The nanobody covered a patch of β-strands on a DUF4440 domain-containing protein from Sphingomonadales, along with the edge of a nearby helix and loop. Aromatic and aliphatic side chains lay among charged ones there, and exposed strand backbone offered hydrogen bonds. Every structure and binding outcome described here was predicted by computation, and none was measured.

Target sequence: MRKRSILAASLATLALAGCMASGPPRIPVERIDRALEGAPGEAQPSKLVATELAFARAAQEDGQWTATRAFAGPGAMIHGPNGAIPALPWLQKQSDPAQAAKWAPREIWMSCDGALAVSSGRFVDPEGLVGTYLTVWQRQGREDYRWVYDSAQPDNPQPPARFRPEAQEGDIVVTALDAVQGNVADCPRGATAPDEKAVAAMTAGRQQATRTSPDGTLAYRWEHRSGANGPERYFTAYWLHEGKWQVAVEEVWAGS

Starting nanobody: QVQLVESGGGSAQPGGSLRLSCAVSGSGSRPAFMGWFRQAPGKQRELVARISSVDRRTNYADSVKGRFTISRDNGWNTVYLQSNSLKPEDSAVYYCNVGTSVDEDDEDFQYWGQGTQVTVSS

Predicted structure:
């Protein structure tokens, strides 16, 4: 497996300097909760934001891959440019790099029951490259989220240097928390049949997986294809919103 | 409120090109599809081209295949129609169409631009 391909998947998502001892201030939980106030049902996006921040902090304190293993759930997959692989067997072979990535969520989509969530956000690797990551989380207890899918893509082109954060002030973490948008799917009042068009669309492709939250209000799929311009990674999440199935997030990432 | 802003219409000679654009704002979800329809005087509105994130396909009317190309930006905020090798029979009002429901037939979750005239001299 090439280092750049792993960087474009997990390493590019997870490669930043570890300066947590002198890094940004902790964001109070009540500020996070205030930004996400009003989420219905059992879903609490603030719990996932807290989990994401704890994961990013553990990467700085314990090492990138050590933290990534600690937060992984059963059957977790890393989806890199060369395909999706089972995360835990691969992670067991990795030594922690000297520096970990920095990242923070910008948006979260969560099922009404809170059991399934998708987060998307920005990262900075130790080489200063920025990009977008996307992670799927499953709740395993009242407050215990574990990730089950991870994919990331560096920006191409990279933004001008004045828009790429320095590791000095923790600007990514503070800015992301001030702007984190939590989106909770509708809580249906009665039985709703699954959207057959969304389900049917989720079965295409050569290498794919599809999952739906237990309450049937959030679903996601991913695919890995060989495209005309090289490998492509597809991810789509769907949510019940305003009484209809709608697209929450869609990413199509070409190989680097 | 979903807002659609169309641009790029106008006049062309046969064999010419026009590029239509439609900017989408105010949607709470990522569009499930974006597309273009057209209507010539005395005719029914017909699909010209559509790009969908649900089935991940582009679809073209047979009359425009190979001549027109639909595309979008990465954020699904703008859809384009590159209209090449224009013919007099391409003259019509072109409408931007955006849907937010994965059920593409749900008209309550479809939004339409005001239309832009494309005129190709005969």
């Amino acid at each position: 497996m090439r280092k750049r391909s792993i960087l474009a998947a997990s390493l590019a998502t997870l490669a930043l300097a570890g300066c947590m001892a002198s890094g940004p201030p902790r964001i109070p939980v009540e500020r996070i909760d205030r930004a996400l106030e009003g989420a219905p049902g059992e879903a609490q996006p603030s719990k996932l934001v807290a989990t994401e921040l704890a994961f990013a902090r553990a990467a700085q304190e314990d090492g990138q891959w050590t933290a990534t293993r600690a937060f992984a759930g059963p059957g977790a997959m890393i989806h890199g440019p060369n395909g999706a692989i089972p995360a835990l067997p691969w992670l067991q072979k990795q030594s922690d790099p000297a520096q970990a990535a920095k990242w923070a969520p910008r948006e979260i989509w969560m099922s009404c029951d809170g059991a399934l969530a998708v987060s998307s956000g920005r990262f900075v690797d130790p080489e200063g490259l920025v990009g977008t990551y996307l992670t799927v989380w499953q709740r395993q207890g009242r407050e215990d989220y574990r990730w089950v899918y991870d994919s990331a893509q560096p920006d191409n082109p990279q933004p001008p240097a004045r828009f790429r954060p320095e590791a000095q002030e923790g600007d990514i973490v503070v800015t992301a928390l001030d702007a984190v948008q939590g989106n909770v799917a509708d809580c249906p009042r009665g039985a709703t049949a699954p959207d057959e068009k969304a389900v049917a669309a989720m079965t295409a492709g050569r290498q794919q997986a599809t999952r739906t939250s237990p309450d049937g209000t959030l679903a996601y799929r991913w695919e890995h294809r060989s495209g005309a311009n090289g490998p492509e990674r597809y991810f789509t999440a769907y949510w019940l919103h305003e009484g209809k199935w709608q697209v929450a997030v869609e990413e199509v990432w070409a190989g680097s | 409120q979903v807002q659609l802003v169309e641009s790029g219409g106008g006049s062309a000679q046969p064999g010419g090109s026009l590029r239509l654009s439609c900017a989408v704002s105010g949607s709470g979800s990522r569009p499930a599809f974006m597309g273009w329809f057209r209507q010539a005087p005395g005719k029914q509105r017909e699909l010209v081209a559509r790009i969908s994130s649900v089935d991940r396909r582009t679809n073209y009317a047979d009359s425009v295949k190979g001549r027109f190309t639909i595309s979008r930006d990465n954020g699904w905020n703008t859809v384009y129609l590159q209209s090449n090798s224009l013919k007099p029979e391409d003259s019509a009002v072109y409408y931007c169409n955006v849907g937010t429901s994965v059920d593409e037939d749900d008209e309550d979750f479809q939004y339409w631009g005001q239309g832009t005239q494309v005129t190709v001299s005969s």

Numbering runs sequentially along each chain and follows no antibody scheme. In the starting model, binder Arg30 and Val102 paired backbone to backbone with target Val247 and Trp245, while binder Arg56, Arg72 and Asp106 formed salt bridges with target Glu223, Glu250 and Lys244, respectively. Each trial made one replacement in the incumbent, the best binder so far, and was judged against it.

The first trial, Pro31→Val, changed a CDR1 residue that only grazed target Val247. Predicted affinity fell sharply, and the complex could not be modelled with confidence. So little contact cannot explain the loss; proline's ring, which restricts the backbone, may have held the loop in shape.

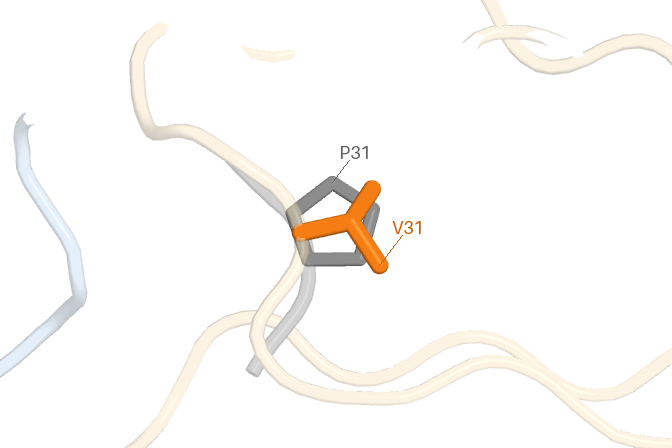
Pro31→Val, with no target residue near enough to draw; close-ups show the old side chain in gray, the new one in orange and target residues in blue. Only one of the repeated predictions is pictured each time, with dashes for its possible hydrogen bonds; the discussion ignores those that don't recur across predictions.

Val54→Phe, in CDR2, replaced a residue whose backbone hydrogen-bonded to target Arg221. The modelled interaction got weaker. Phenylalanine rested on target Ala201 and its backbone bonded to Glu250 instead, while binder Arg56 lost its salt bridge to Glu223. The ring probably shifted the loop, and contacts gained elsewhere did not compensate.

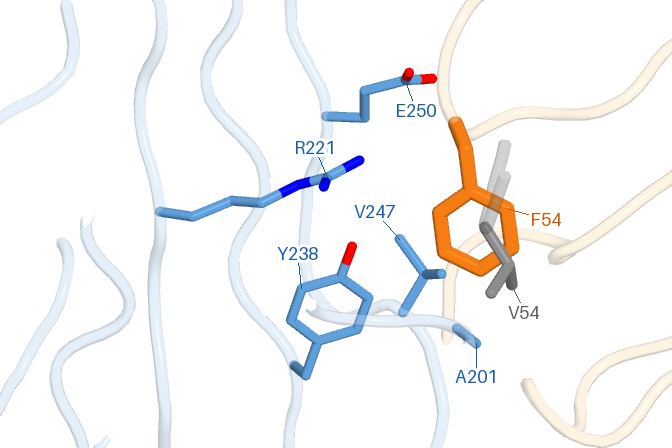
Val54→Phe with target Ala201, Arg221, Tyr238, Val247 and Glu250.

Next came Arg56→Asn. This CDR2 arginine paired with target Glu223, lay against Tyr234 and hydrogen-bonded to Thr236, though it also sat near the like charges of Arg221 and Arg225. Predicted affinity was far lower, with no reliable docking arrangement. Short, neutral asparagine presumably lacked the reach and charge to serve these partners together.

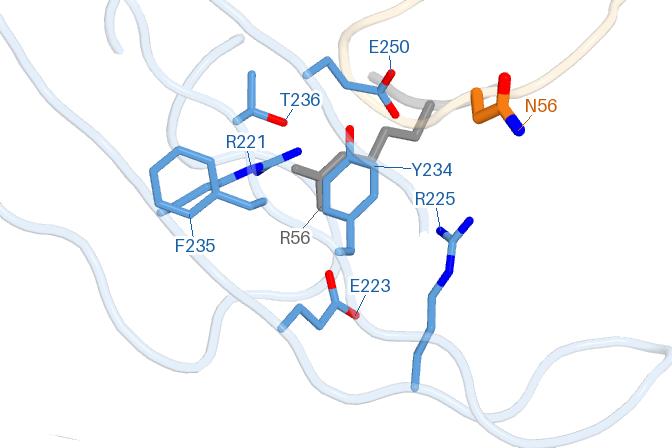
Arg56→Asn with target Arg221, Glu223, Arg225, Tyr234 and Thr236.

Arg30→Ala trimmed a CDR1 residue that packed against target Val247, paired with its backbone and hydrogen-bonded to the backbone of Glu250. Predicted affinity was about the same. Alanine kept the Val247 contacts and lost the bond to Glu250, suggesting that the main chain mattered more here than the long, charged side chain.

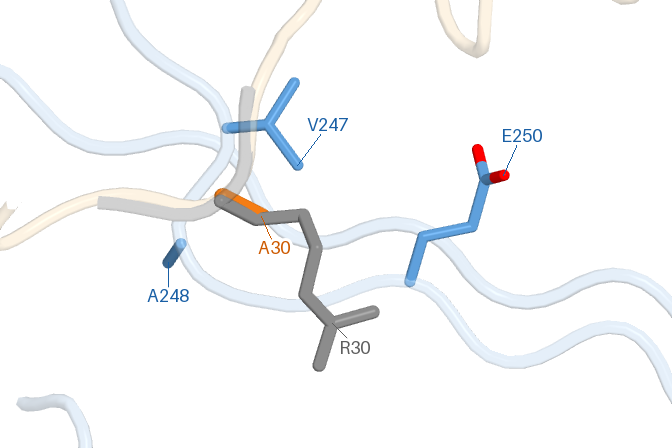
Arg30→Ala with target Val247, Ala248 and Glu250.

Gly28→Ile added a side chain where CDR1 just brushed target Trp239. It was predicted to impair binding severely, and the binder's placement became uncertain. Isoleucine branches right beside the backbone, which may have suited this part of the loop poorly.

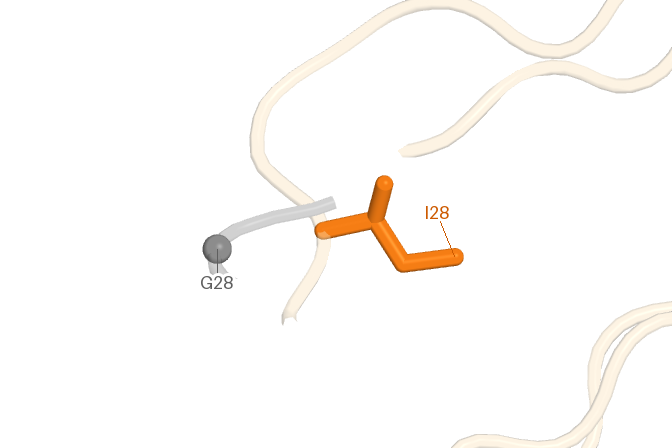
Gly28→Ile laid onto the incumbent's pose, with no target residue near enough to draw.

In CDR3, Asp106→Arg reversed the charge of a residue that lay against target Lys244 and formed a salt bridge with it. Predicted affinity decreased steeply, leaving no trustworthy model of the complex. Losing the salt bridge was the likely cause, perhaps compounded by repulsion from the lysine.

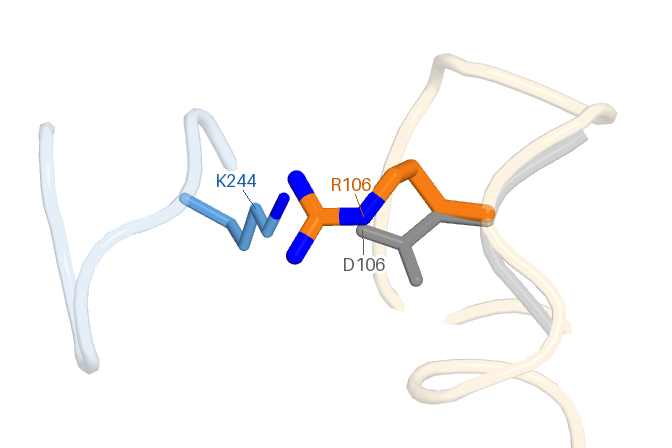
Asp106→Arg laid onto the incumbent's pose, with target Lys244.

Its neighbour was changed in Asp105→Asn, which neutralized a side chain in marginal contact with target Lys197. The modelled interaction was essentially unchanged. Asparagine made no consistent contact with the target, so this charge seemed to contribute little in the starting design.

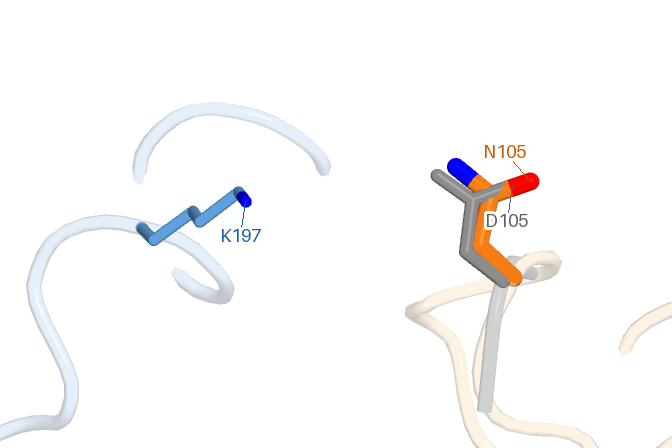
Asp105→Asn with target Lys197.

Ser53→Gln lengthened a CDR2 residue that only skimmed target Arg221, Thr236, Val247 and Glu250. Predicted affinity held roughly level. Glutamine hydrogen-bonded to Thr236 and Glu250 and packed against Val247 and Glu250, while binder Asp106 stopped packing on target Lys244. The new bonds may only have repaid the cost of taking a flexible, polar side chain out of water.

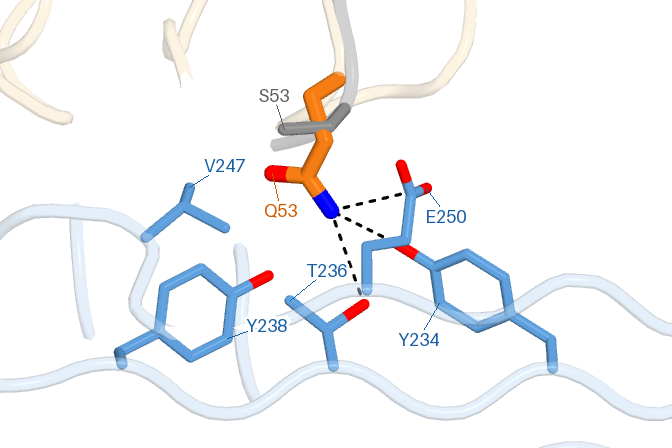
Ser53→Gln with target Tyr234, Thr236, Tyr238, Val247 and Glu250.

Val54→Ile returned to the residue whose backbone bonded to target Arg221. No real change in binding was predicted. Isoleucine reached target Ala201, but the Arg221 bond went, as did binder Arg56's salt bridge and Asp106's packing. Phenylalanine had broken the same salt bridge, so its poorer result more likely reflected bulk or shape than that loss alone.

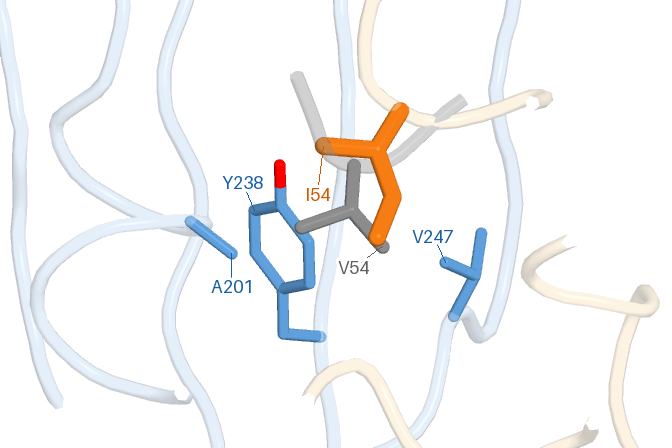
Val54→Ile with target Ala201, Tyr238 and Val247.

Arg30→Trp put an indole on the residue that paired with target Val247 and reached the Glu250 backbone. The modelled interaction got much weaker, and no dependable bound arrangement emerged. Since alanine had been tolerated, the missing charge was an unlikely cause; the rigid ring more probably obstructed the backbone pairing.

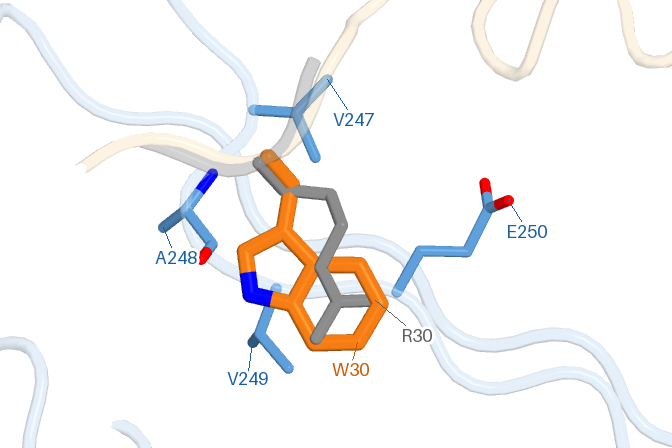
Arg30→Trp with target Val247, Ala248, Val249 and Glu250.

Asp106→Ser exchanged the acidic partner of target Lys244 for a small, neutral residue. Predicted affinity fell a long way, and the complex could not be placed with confidence. Serine introduced neither repulsion nor bulk, so this result and the arginine one together pointed to a need for the carboxylate itself.

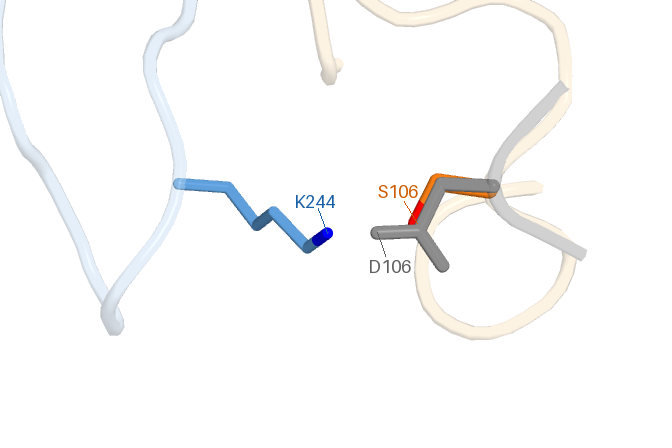
Asp106→Ser with target Lys244.

With Pro31→Trp, a large aromatic took over the proline's faint contact with target Val247. The replacement was predicted to impair binding. Tryptophan hardly touched Val247 either, and although binder Arg30 gained contacts with target Ala248, binder Ser29 lost its hold on target Trp239 and Gln246. That rearrangement supported the idea that proline positioned its neighbours.

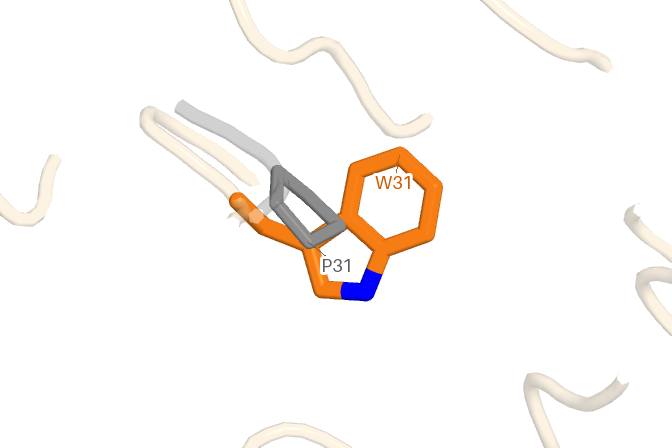
Pro31→Trp, with no target residue near enough to draw.

Arg30→Tyr placed a phenol ring at the position contacting target Val247 and the Glu250 backbone. Predicted affinity was much lower, and the binding geometry was left in doubt. As with tryptophan, a broad ring apparently fitted badly where a small or flexible side chain could sit.

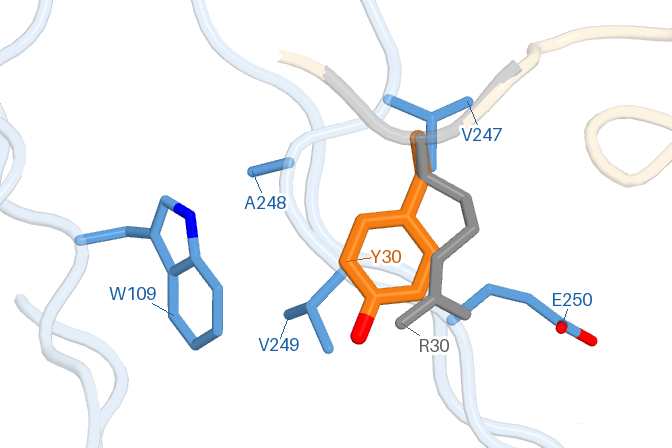
Arg30→Tyr with target Trp109, Val247, Ala248, Val249 and Glu250.

Ser53→Ile made a hydrophobic residue of the serine lying loosely by target Arg221, Thr236, Val247 and Glu250. Predicted affinity rose, and this design became the incumbent. Isoleucine packed against Glu250, while binder Asp106 lost its packing on target Lys244 but kept the salt bridge. Unlike glutamine, isoleucine could plausibly fill the space without burying a polar group.

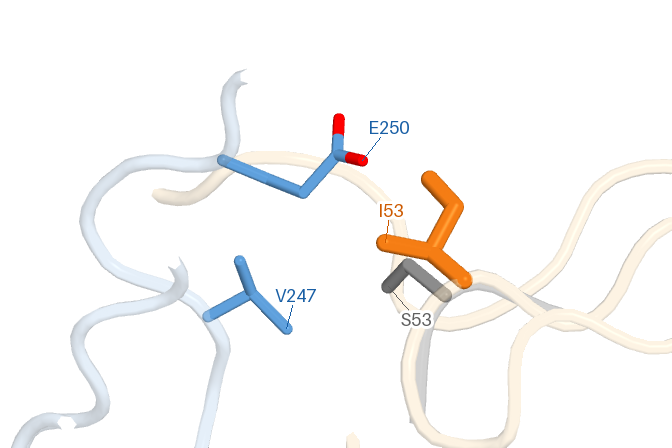
Ser53→Ile with target Val247 and Glu250.

On that background, Asp103→Asn removed the charge from a CDR3 residue that rested on target Lys197, close to the acidic Asp195. The modelled interaction got stronger, and the replacement was kept. Asparagine hydrogen-bonded to Asp195 and packed against both it and Lys197. Binder Asp105 and Asp106 settled against target Lys197 and Lys244, though Asp106 also came near Asp195. The gain probably came from turning a repulsion into a hydrogen bond with little change in size.

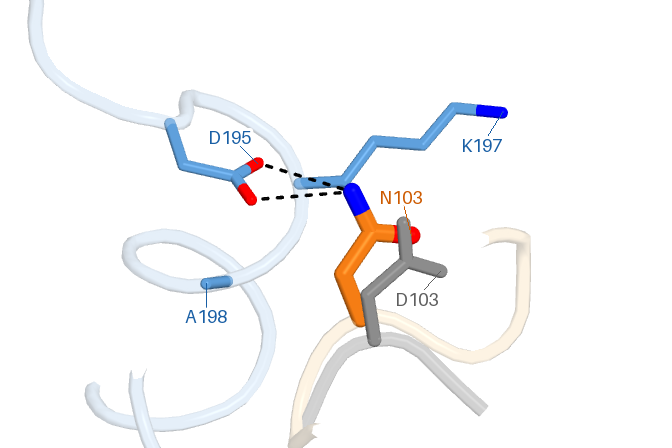
Asp103→Asn with target Asp195, Lys197 and Ala198.

Gly28→Arg, made with Ile53 and Asn103 in place, revisited the glycine at the edge of target Trp239. Predicted affinity increased, giving a new incumbent. Arginine lay against Trp239 and hydrogen-bonded to target Gln181 and Asn183. The position evidently had room for a side chain, and arginine, unbranched near the backbone and polar at its tip, could probably reach partners that isoleucine could not.

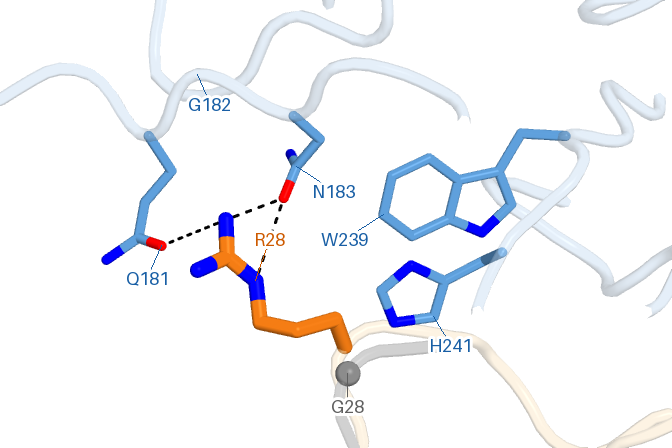
Gly28→Arg with target Gln181, Gly182, Asn183, Trp239 and His241.

The best design overall was therefore Gly28→Arg/Ser53→Ile/Asp103→Asn. Its predicted affinity was far higher than that of the starting nanobody, and its interface was modelled with confidence.

Final nanobody: QVQLVESGGGSAQPGGSLRLSCAVSGSRSRPAFMGWFRQAPGKQRELVARISIVDRRTNYADSVKGRFTISRDNGWNTVYLQSNSLKPEDSAVYYCNVGTSVNEDDEDFQYWGQGTQVTVSS

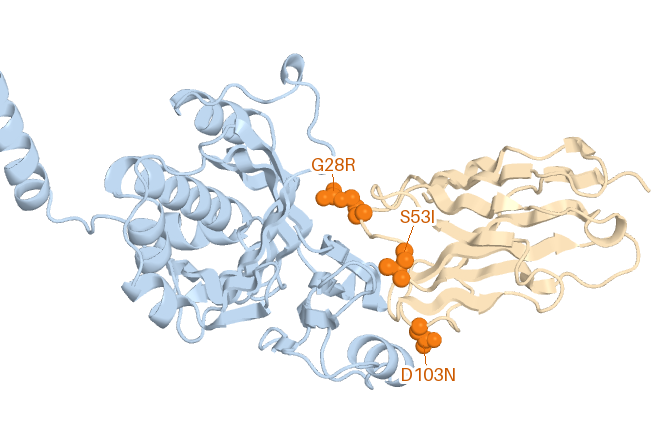
The whole final complex, with the target in pale blue, the binder in pale orange and the side chains that differ from the start as orange spheres.

For this target, the predictions favored keeping binder Arg56 against target Glu223, Tyr234 and Thr236, binder Asp106 opposite target Lys244, and Pro31 within CDR1. Binder position 30 needed a side chain compatible with backbone pairing to target Val247, either arginine or alanine, and position 54 suited valine or isoleucine. Binder Ser29, Arg72, Trp76, Val102 and Phe109 also contacted the target throughout the starting and final models, but were never varied, so their importance remained untested.

Beyond that core, the predictions favored a branched hydrophobic side chain at binder position 53 against target Glu250, a neutral amide at 103 beside target Asp195, and a long, flexible hydrogen-bond donor at 28 reaching past target Trp239 to Gln181 and Asn183. They argued against aromatic rings at binder positions 30, 31 and 54, valine at 31, isoleucine at 28, an acid at 103, and giving up the charged residue at either 56 or 106.